User: The target is an AsnC family transcriptional regulator from Bifidobacteriaceae, possibly just one domain of it. Which site does my nanobody cover?

Target sequence: MSAYISLTPLDYTEASLIPDRLRDVDGIISCDAVSGSSSYLLMVRVASTRKLETLLNTIHAAVPVSTDTTMVLRRYFAK

Starting nanobody: QVQLQESGGGLVQAGGSLRLSCAASGNTFSLDVNGWYRQAPGKEREFVAAIYLLGGTYYADSVKGRFTISRDNAKNTVYLQMNSLKPEDTAVYYCASDVRRYWGQGTQVTVSS

In silico complex, binder last:
């Protein structure tokens, strides 16, 4: 199952370190800097909602961010 | 709307301890994260610690091992236990909720040498 996780830093003095701290976390497929109210957008793939909860706990332990999760219900295409 | 009230600040000697409390009232206590920040005179407000809805915590490097954030959901209260206090910890401490959208009034912590 796939989801997007937007990250909003709680500590902007270290916000630029977030991609490197998350680089090796299992389940994170991509990390993009984005415009808008969030600083980063993750694409993640996990086996279950319980695994998604575990991934969120891992992210929160690695970086001081607030997270907002948007579940992918159907992927119509990917190029 | 959320209202936050800090308490527990005061004067303490270096090496001592204090416990700060942040009581929340209103429509929501926290949607995702509660945090503590501090501001010393002439300095920018800095992040201290966060606690998440699921119980995870994160600490600034300067306080790791000395401070502990916790939450009592039954009392809608977040705590900051501060041990081994140093003069450098002297600041006004603020609690915050919902990605720094809601702030308390602050409580003064003064650590004398």
């Amino acid at each position: 199952m796939s989801a997007y996780i937007s990250l909003t830093p709680l500590d902007y003095t270290e916000a630029s370190l977030i991609p490197d701290r998350l680089r090796d976390v299992d389940g994170i497929i991509s990390c993009d800097a984005v415009s808008g109210s969030s600083s980063y957008l993750l694409m993640v793939r996990v086996a279950s909602t319980r695994k998604l909860e575990t991934l969120l706990n891992t992210i929160h332990a690695a970086v001081p961010v607030s997270t907002d999760t948007t579940m992918v219900l159907r992927r119509y295409f990917a190029k | 709307q959320v209202q936050l009230q800090e308490s527990g600040g005061g004067l303490v000697q270096a090496g001592g301890s204090l416990r700060l409390s942040c009581a929340a009232s209103g429509n929501t206590f926290s949607l995702d994260v509660n945090g503590w920040y501090r501001q010393a005179p002439g300095k920018e407000r800095e992040f201290v610690a966060a606690i998440y809805l699921l119980g995870g915590t994160y600490y600034a490097d300067s306080v790791k091992g000395r401070f502990t954030i916790s939450r009592d959901n039954a009392k809608n209260t977040v705590y900051l236990q501060m041990n081994s206090l140093k003069p450098e910890d002297t600041a006004v401490y603020y609690c915050a909720s919902d990605v720094r959208r809601y702030w308390g009034q602050g409580t003064q912590v003064t650590v004398s040498s």

Advisor: The site includes the target's loop at L10 to Y12 and a stretch running from helical H60, past P64, into a strand at V65 to T67. The structures and binding effects here, however plausible, are all computed rather than measured. Numbering is sequential along each chain, with no antibody scheme. Mutations are always in the binder, and each mutant is built on and compared with the incumbent, the best design so far.

User: Is binding to the target diminished in the Y58→H mutant?

Advisor: Yes, it is predicted to be diminished. In CDR2, Y58 hydrogen-bonds to target R21 and lies against A61 through P64. Histidine is shorter and may not span that surface, although the mutant has no reliable pose to confirm this. The starting design stays.

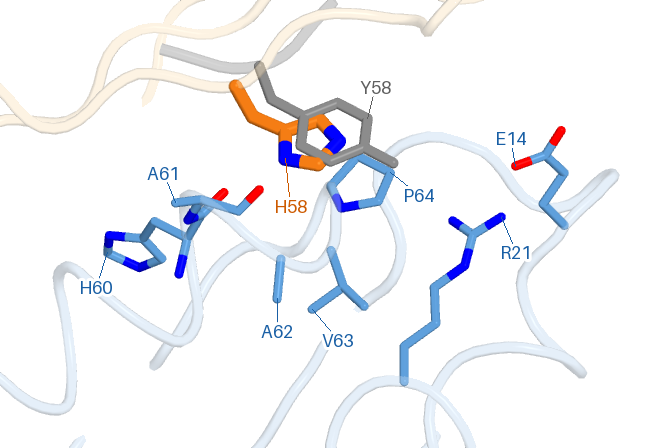
Y58→H near target R21 and H60 to P64, with the old side chain gray, the new one orange and target residues blue. Each close-up shows one of several predicted models, with close polar atoms joined by dashes; the text counts only contacts that most of the models share.

User: Does F29→G + D32→E favour binding or disfavour it?

Advisor: It favours predicted binding, and this mutant becomes the incumbent. In CDR1, position 29 makes no lasting target contact as either residue. D32 only grazes target S66 and T67, whereas E32 hydrogen-bonds to both and to target H60. Glutamate's extra methylene plausibly brings the carboxylate within reach, but glycine could also help by altering the loop.

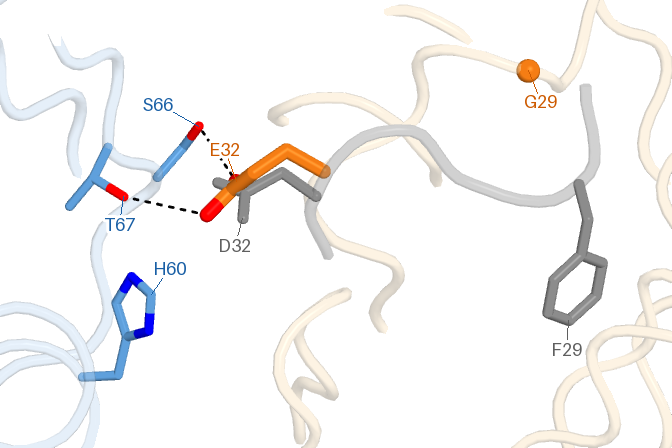
F29→G + D32→E with target H60, S66 and T67.

User: Characterise the binding outcome of Y58→N + V99→Y.

Advisor: Predicted binding is greatly impaired. Y58 normally covers target A61, V63 and P64, while V99 in CDR3 rests on target T8 and S66. The mutant cannot be placed with confidence. Losing a ring at 58, crowding at 99, or both could be responsible.

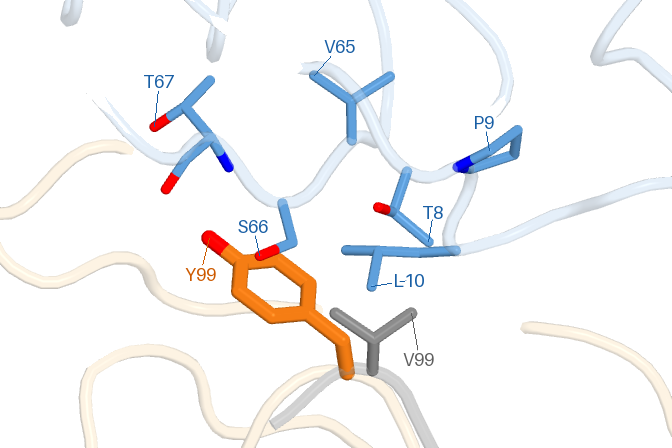
V99→Y overlaid on the incumbent's pose, near target T8, L10 and S66.

User: In the computational model, does A50→Y + Y52→M tighten or loosen the complex?

Advisor: It loosens the modelled complex considerably. In CDR2, A50 just brushes target L10, and Y52 sits against target H60 and V65, hydrogen-bonding to the V65 backbone. No dependable pose emerges. Methionine lacks the hydroxyl, and tyrosine may be too large for the space at 50.

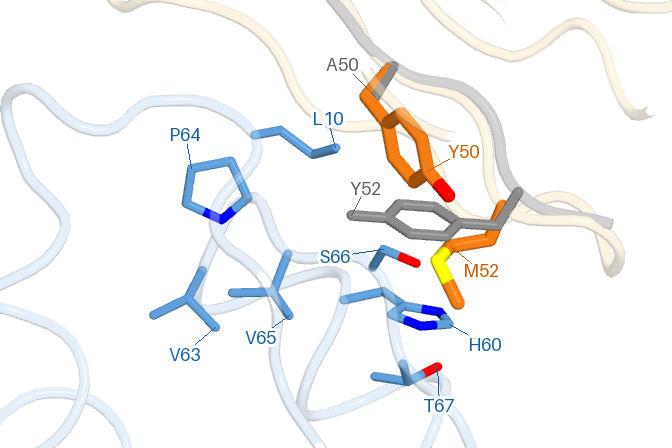
A50→Y + Y52→M on the incumbent's pose, beside target L10, H60 and V65.

User: Is binding diminished with Y52→D + T57→L?

Advisor: Yes, sharply, according to the prediction. T57 in CDR2 only skims target H60, while Y52 leans on it and reaches the target's V65 backbone. A short, charged aspartate seems a poor substitute for that ring, but the mutant's placement is uncertain and leucine's share is unknown.

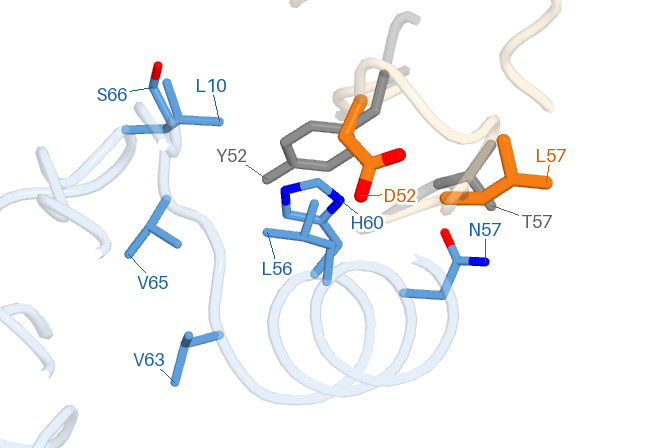
Y52→D + T57→L on the incumbent's pose, with target N57, H60 and V65.

User: Does A50→L + Y58→L + R100→V favour binding or disfavour it?

Advisor: It strongly disfavours binding in the model. The incumbent's A50 lightly touches target L10, and R100 in CDR3 lightly touches target L10 and Y12. Y58 has a hydrogen bond to target R21 that leucine cannot make. That loss may matter, but no trustworthy pose separates the effects.

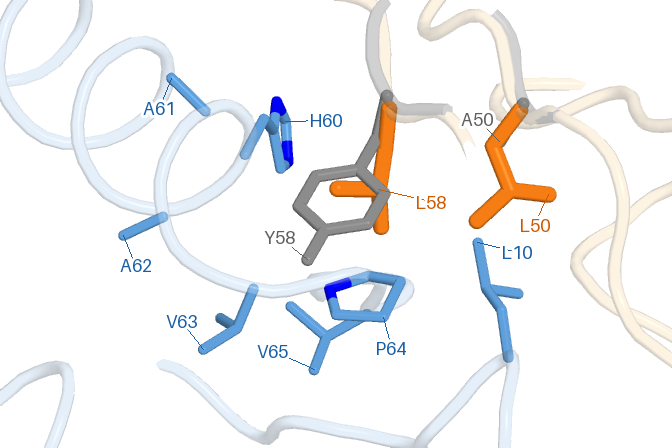
A50→L + Y58→L on the incumbent's pose, near target L10 and H60 to V65.

User: What is the binding outcome of G29→F + L54→S + V99→G?

Advisor: Computed binding is much poorer. The restored F29 has no stable target contact. In CDR2, L54 lies against target E53 and L56, whereas serine merely grazes target N57. G99 trades valine's packing for faint contact with target L10 and S66. Binder E32 also loses its hydrogen bond to target S66, and framework F47 leaves target P64. No one mutation can be blamed from this mutant alone.

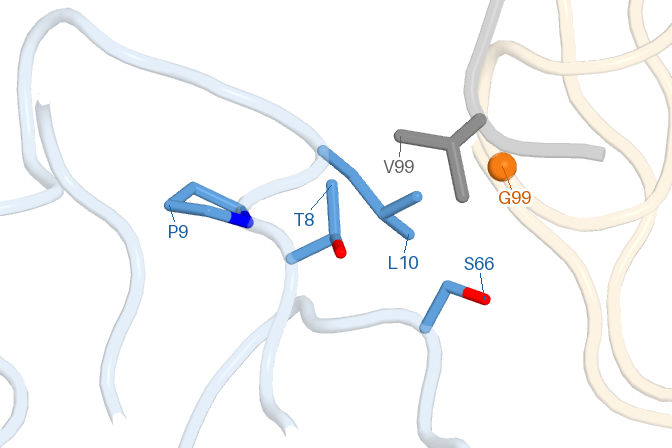
V99→G with target T8, P9, L10 and S66.

User: Does A50→P + T57→P tighten or loosen the modelled complex?

Advisor: It is predicted to loosen it greatly. Binder A50 and T57 have only marginal contact, with target L10 and H60 respectively, and the mutant finds no convincing pose. Proline restricts the backbone and removes its amide hydrogen, so these mutations may distort CDR2.

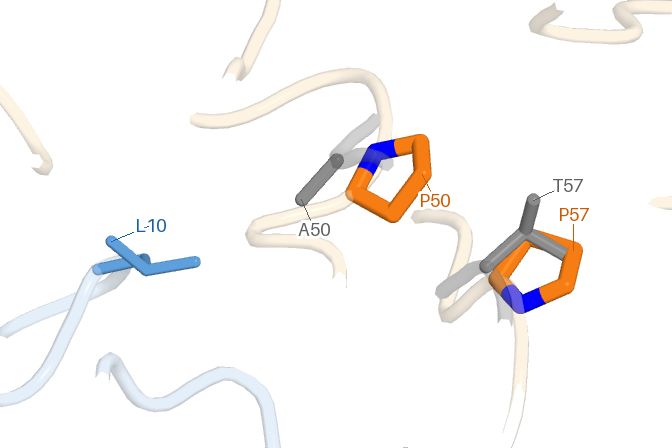
A50→P + T57→P on the incumbent's pose, with target L10.

User: Is binding diminished in the V33→T + Y58→S + V99→Q mutant?

Advisor: Yes, predicted binding falls steeply. V33 in CDR1 normally meets target L10, Y58 covers the target patch around P64, and V99 meets target T8 and S66. The mutant's arrangement is unresolved, but every replacement offers less hydrophobic surface, which probably suits this partly nonpolar site poorly.

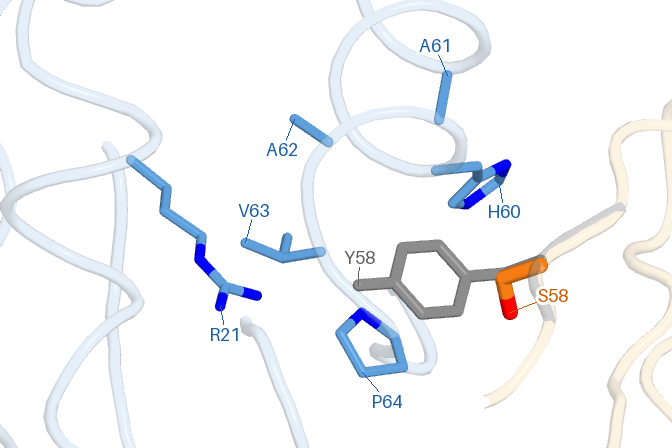
Y58→S on the incumbent's pose, near target R21 and H60 to P64.

User: Does Y52→W favour binding or disfavour it?

Advisor: It heavily disfavours predicted binding. Tyrosine fits against target H60 and V65 while bonding to the V65 backbone; tryptophan yields no reliable pose. This lone mutation suggests that an aromatic ring is insufficient here, and that tyrosine's size, its hydroxyl or both matter.

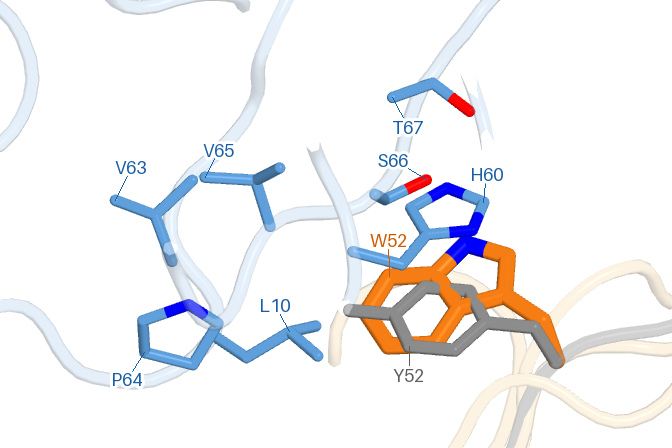
Y52→W on the incumbent's pose, beside target H60 and V63 to T67.

User: Characterise the binding outcome of V99→G alone.

Advisor: Predicted binding improves, and G99 joins the incumbent. Valine's packing against target T8 and S66 gives way to light contact with L10 and S66. Meanwhile, binder E32 exchanges its hydrogen bond to target S66 for one to the T67 backbone. Removing the side chain may let the binder settle better against that strand. The earlier loss with G29→F + L54→S + V99→G therefore probably involves one or both of the other mutations.

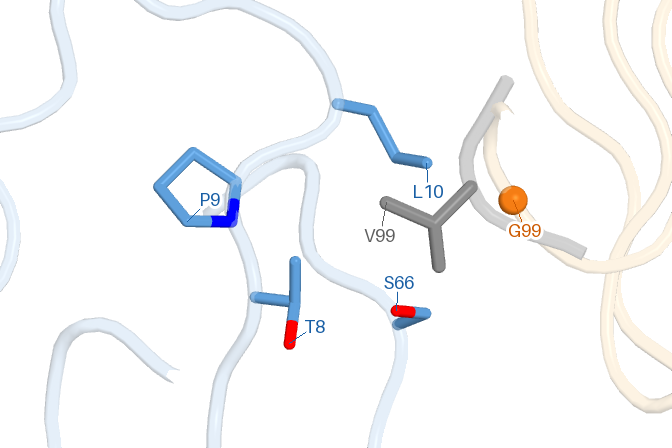
V99→G beside target T8 to L10 and S66.

User: On this incumbent, does Y58→H tighten or loosen the complex?

Advisor: It loosens the modelled complex. H58 keeps contact with target V63 and P64 and hydrogen-bonds to the target backbone at H60 and V63. However, tyrosine's bond to target R21 and packing on A61 disappear, and binder F47 leaves target P64. These losses seem to outweigh the gains, which include binder E32 resting on target H60.

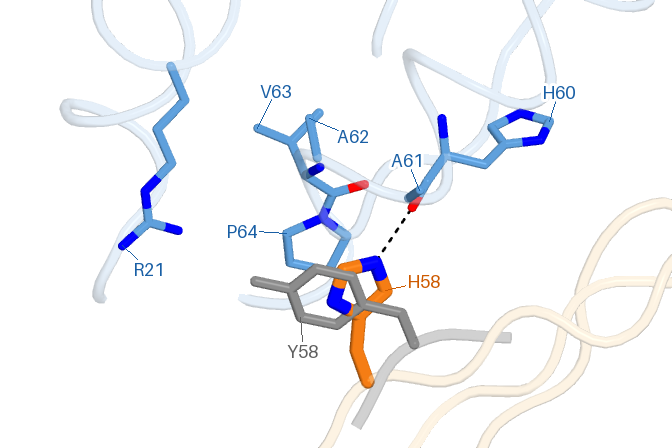
Y58→H with target R21, H60, A61, V63 and P64.

User: Is binding diminished by R100→I?

Advisor: Yes, it is diminished in the prediction. In this incumbent, R100 lies against target L10 and Y12, while isoleucine scarcely reaches Y12. Arginine's long side chain apparently supplies packing that a shorter, branched one cannot, despite being more hydrophobic.

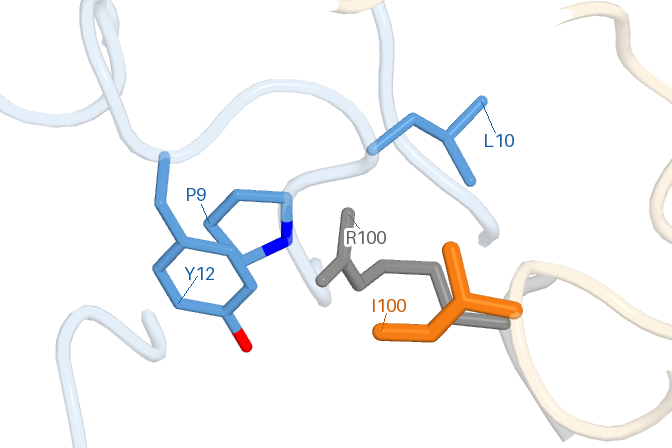
R100→I near target P9, L10 and Y12.

User: Does N34→D + Y58→H favour binding or disfavour it?

Advisor: It markedly disfavours computed binding. N34 in CDR1 has no persistent target contact, and replacing Y58 again removes the tyrosine that bonds to target R21. The mutant has no credible pose. Since it fares worse than Y58→H alone, aspartate probably adds a penalty, perhaps by disturbing the binder's own structure.

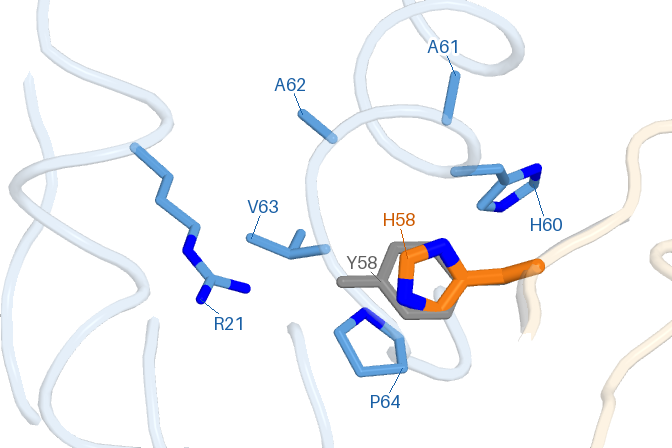
Y58→H on the incumbent's pose, beside target R21 and H60 to P64.

User: How would you characterise binding with S30→L?

Advisor: It is predicted to be severely impaired. Neither serine nor leucine at this CDR1 position keeps contact with the target, and the only interface change is a regained hydrogen bond from binder E32 to target S66. The contacts do not explain this result.

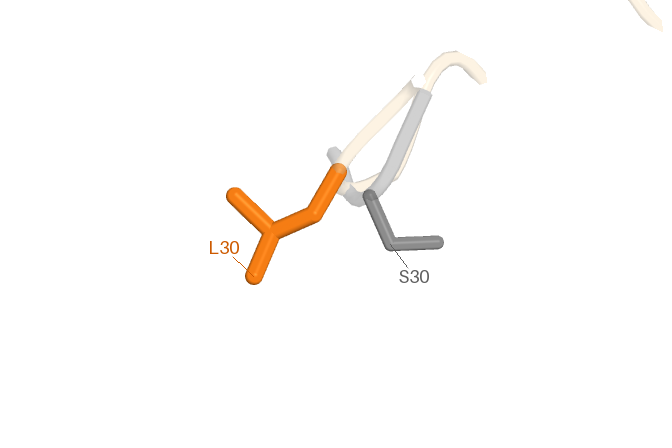
S30→L, with no target residue near enough to be drawn.

User: In the model, does E32→D + Y52→T + Y58→L tighten or loosen the complex?

Advisor: The modelled complex is far looser. In the incumbent, E32 hydrogen-bonds to target H60 and T67, Y52 to the target's V65 backbone, and Y58 to target R21. Shortening these side chains together plausibly dismantles that network, though the new contacts cannot be assigned reliably.

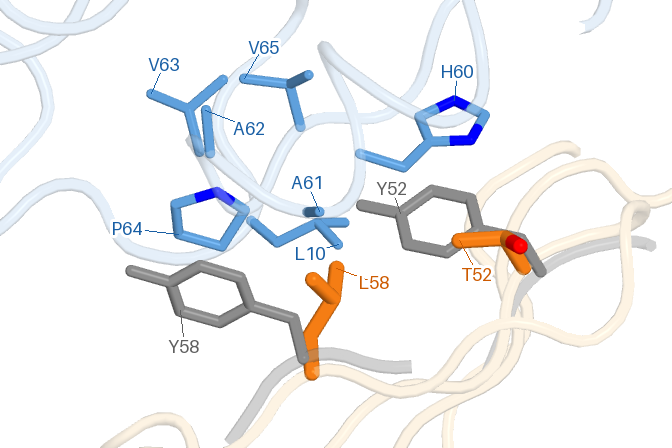
Y52→T + Y58→L on the incumbent's pose, with target L10 and H60 to V65.

User: Is binding diminished in the Y58→F + R100→F mutant?

Advisor: Yes, the predicted loss is large. F58 covers target A61 through P64 but has no hydroxyl for R21. F100 retains target Y12 but loses L10. Binder V33 also leaves target S66, while binder E32 regains its bond there. Each phenylalanine seems to do only part of its predecessor's job, though their costs cannot be separated.

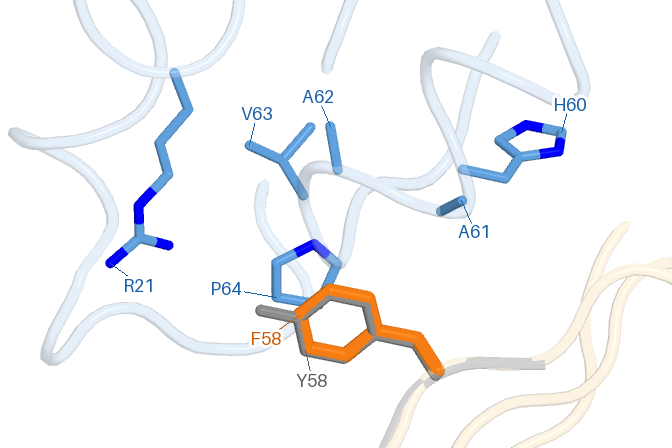
Y58→F near target R21 and H60 to P64.

User: Does L54→G + G56→I + Y58→H favour binding or disfavour it?

Advisor: It favours predicted binding, and all three mutations enter the incumbent. G54 gives up leucine's contact with target L56, but I56 lies against target N57, H60 and A61, where glycine made no lasting contact. H58 loses target R21 and A61, bonds to the H60 backbone and keeps V63 and P64. Binder E32 gains packing on target H60, while binder F47 leaves target P64. Because Y58→H alone is unfavourable, its partners appear to compensate, plausibly through isoleucine's packing on the helix, though no mutant isolates that.

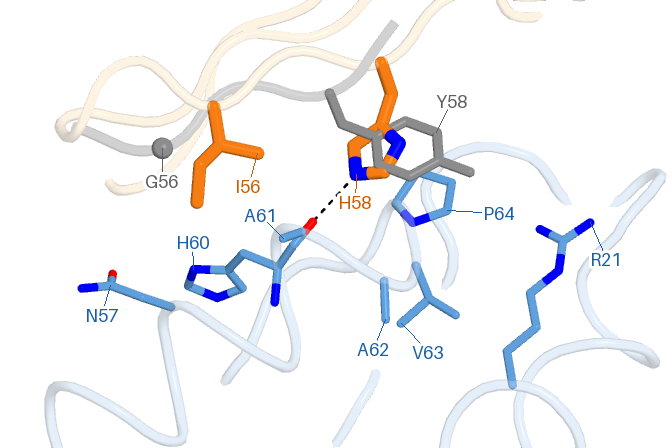
G56→I + Y58→H with target R21, N57 and H60 to P64.

User: Characterise the binding outcome of Y52→Q + H58→K.

Advisor: Predicted binding is greatly impaired, so the incumbent stays. Y52 and H58 each combine ring packing with a hydrogen bond to the target backbone, at V65 and H60 respectively. Flexible glutamine and lysine may reproduce that geometry poorly, but there is no dependable pose to check.

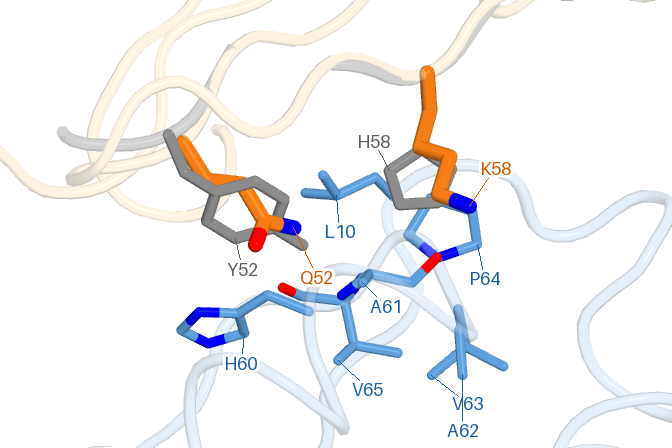
Y52→Q + H58→K on the incumbent's pose, near target H60 to V65.

User: Which design is best overall?

Advisor: The one carrying F29→G + D32→E + L54→G + G56→I + Y58→H + V99→G. It is predicted to bind far better than the start, and its interface is modelled with confidence.

Final nanobody: QVQLQESGGGLVQAGGSLRLSCAASGNTGSLEVNGWYRQAPGKEREFVAAIYLGGITHYADSVKGRFTISRDNAKNTVYLQMNSLKPEDTAVYYCASDGRRYWGQGTQVTVSS

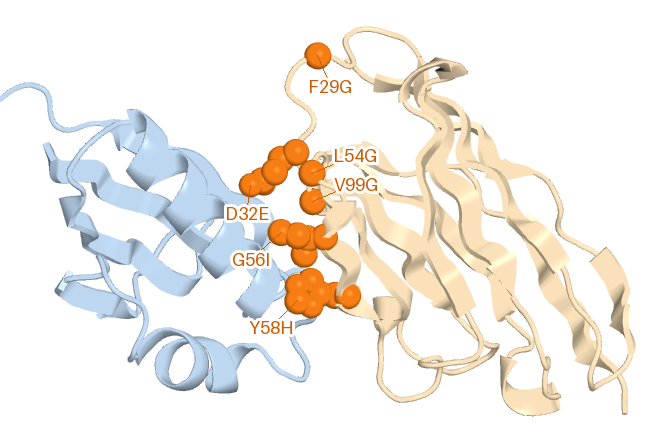
The whole final complex, with the target pale blue, the binder pale orange and side chains that differ from the start as orange spheres.

User: What does this target want from a binder?

Advisor: The predictions favour hydrogen bonds to the target's exposed backbone, supported by close packing. That means a glutamate at binder position 32 reaching target H60 and T67, and a tyrosine at 52 resting on target H60 and bonding to V65. Position 58 suits a ring that can hydrogen-bond: tyrosine, or histidine when accompanied by G54 and a hydrophobic I56 against the target helix.

Around target L10, the favoured design keeps binder V33 and F47 for packing, framework Y37 for a backbone hydrogen bond, and the long R100, which also reaches target Y12. Glycine is preferred to valine at binder position 99.

The predictions argue against Y52→W, R100→I, S30→L and Y58→H on its own. Bulky residues at 50, prolines in CDR2 and aspartate at 34 also look risky, although that evidence comes only from combined mutations.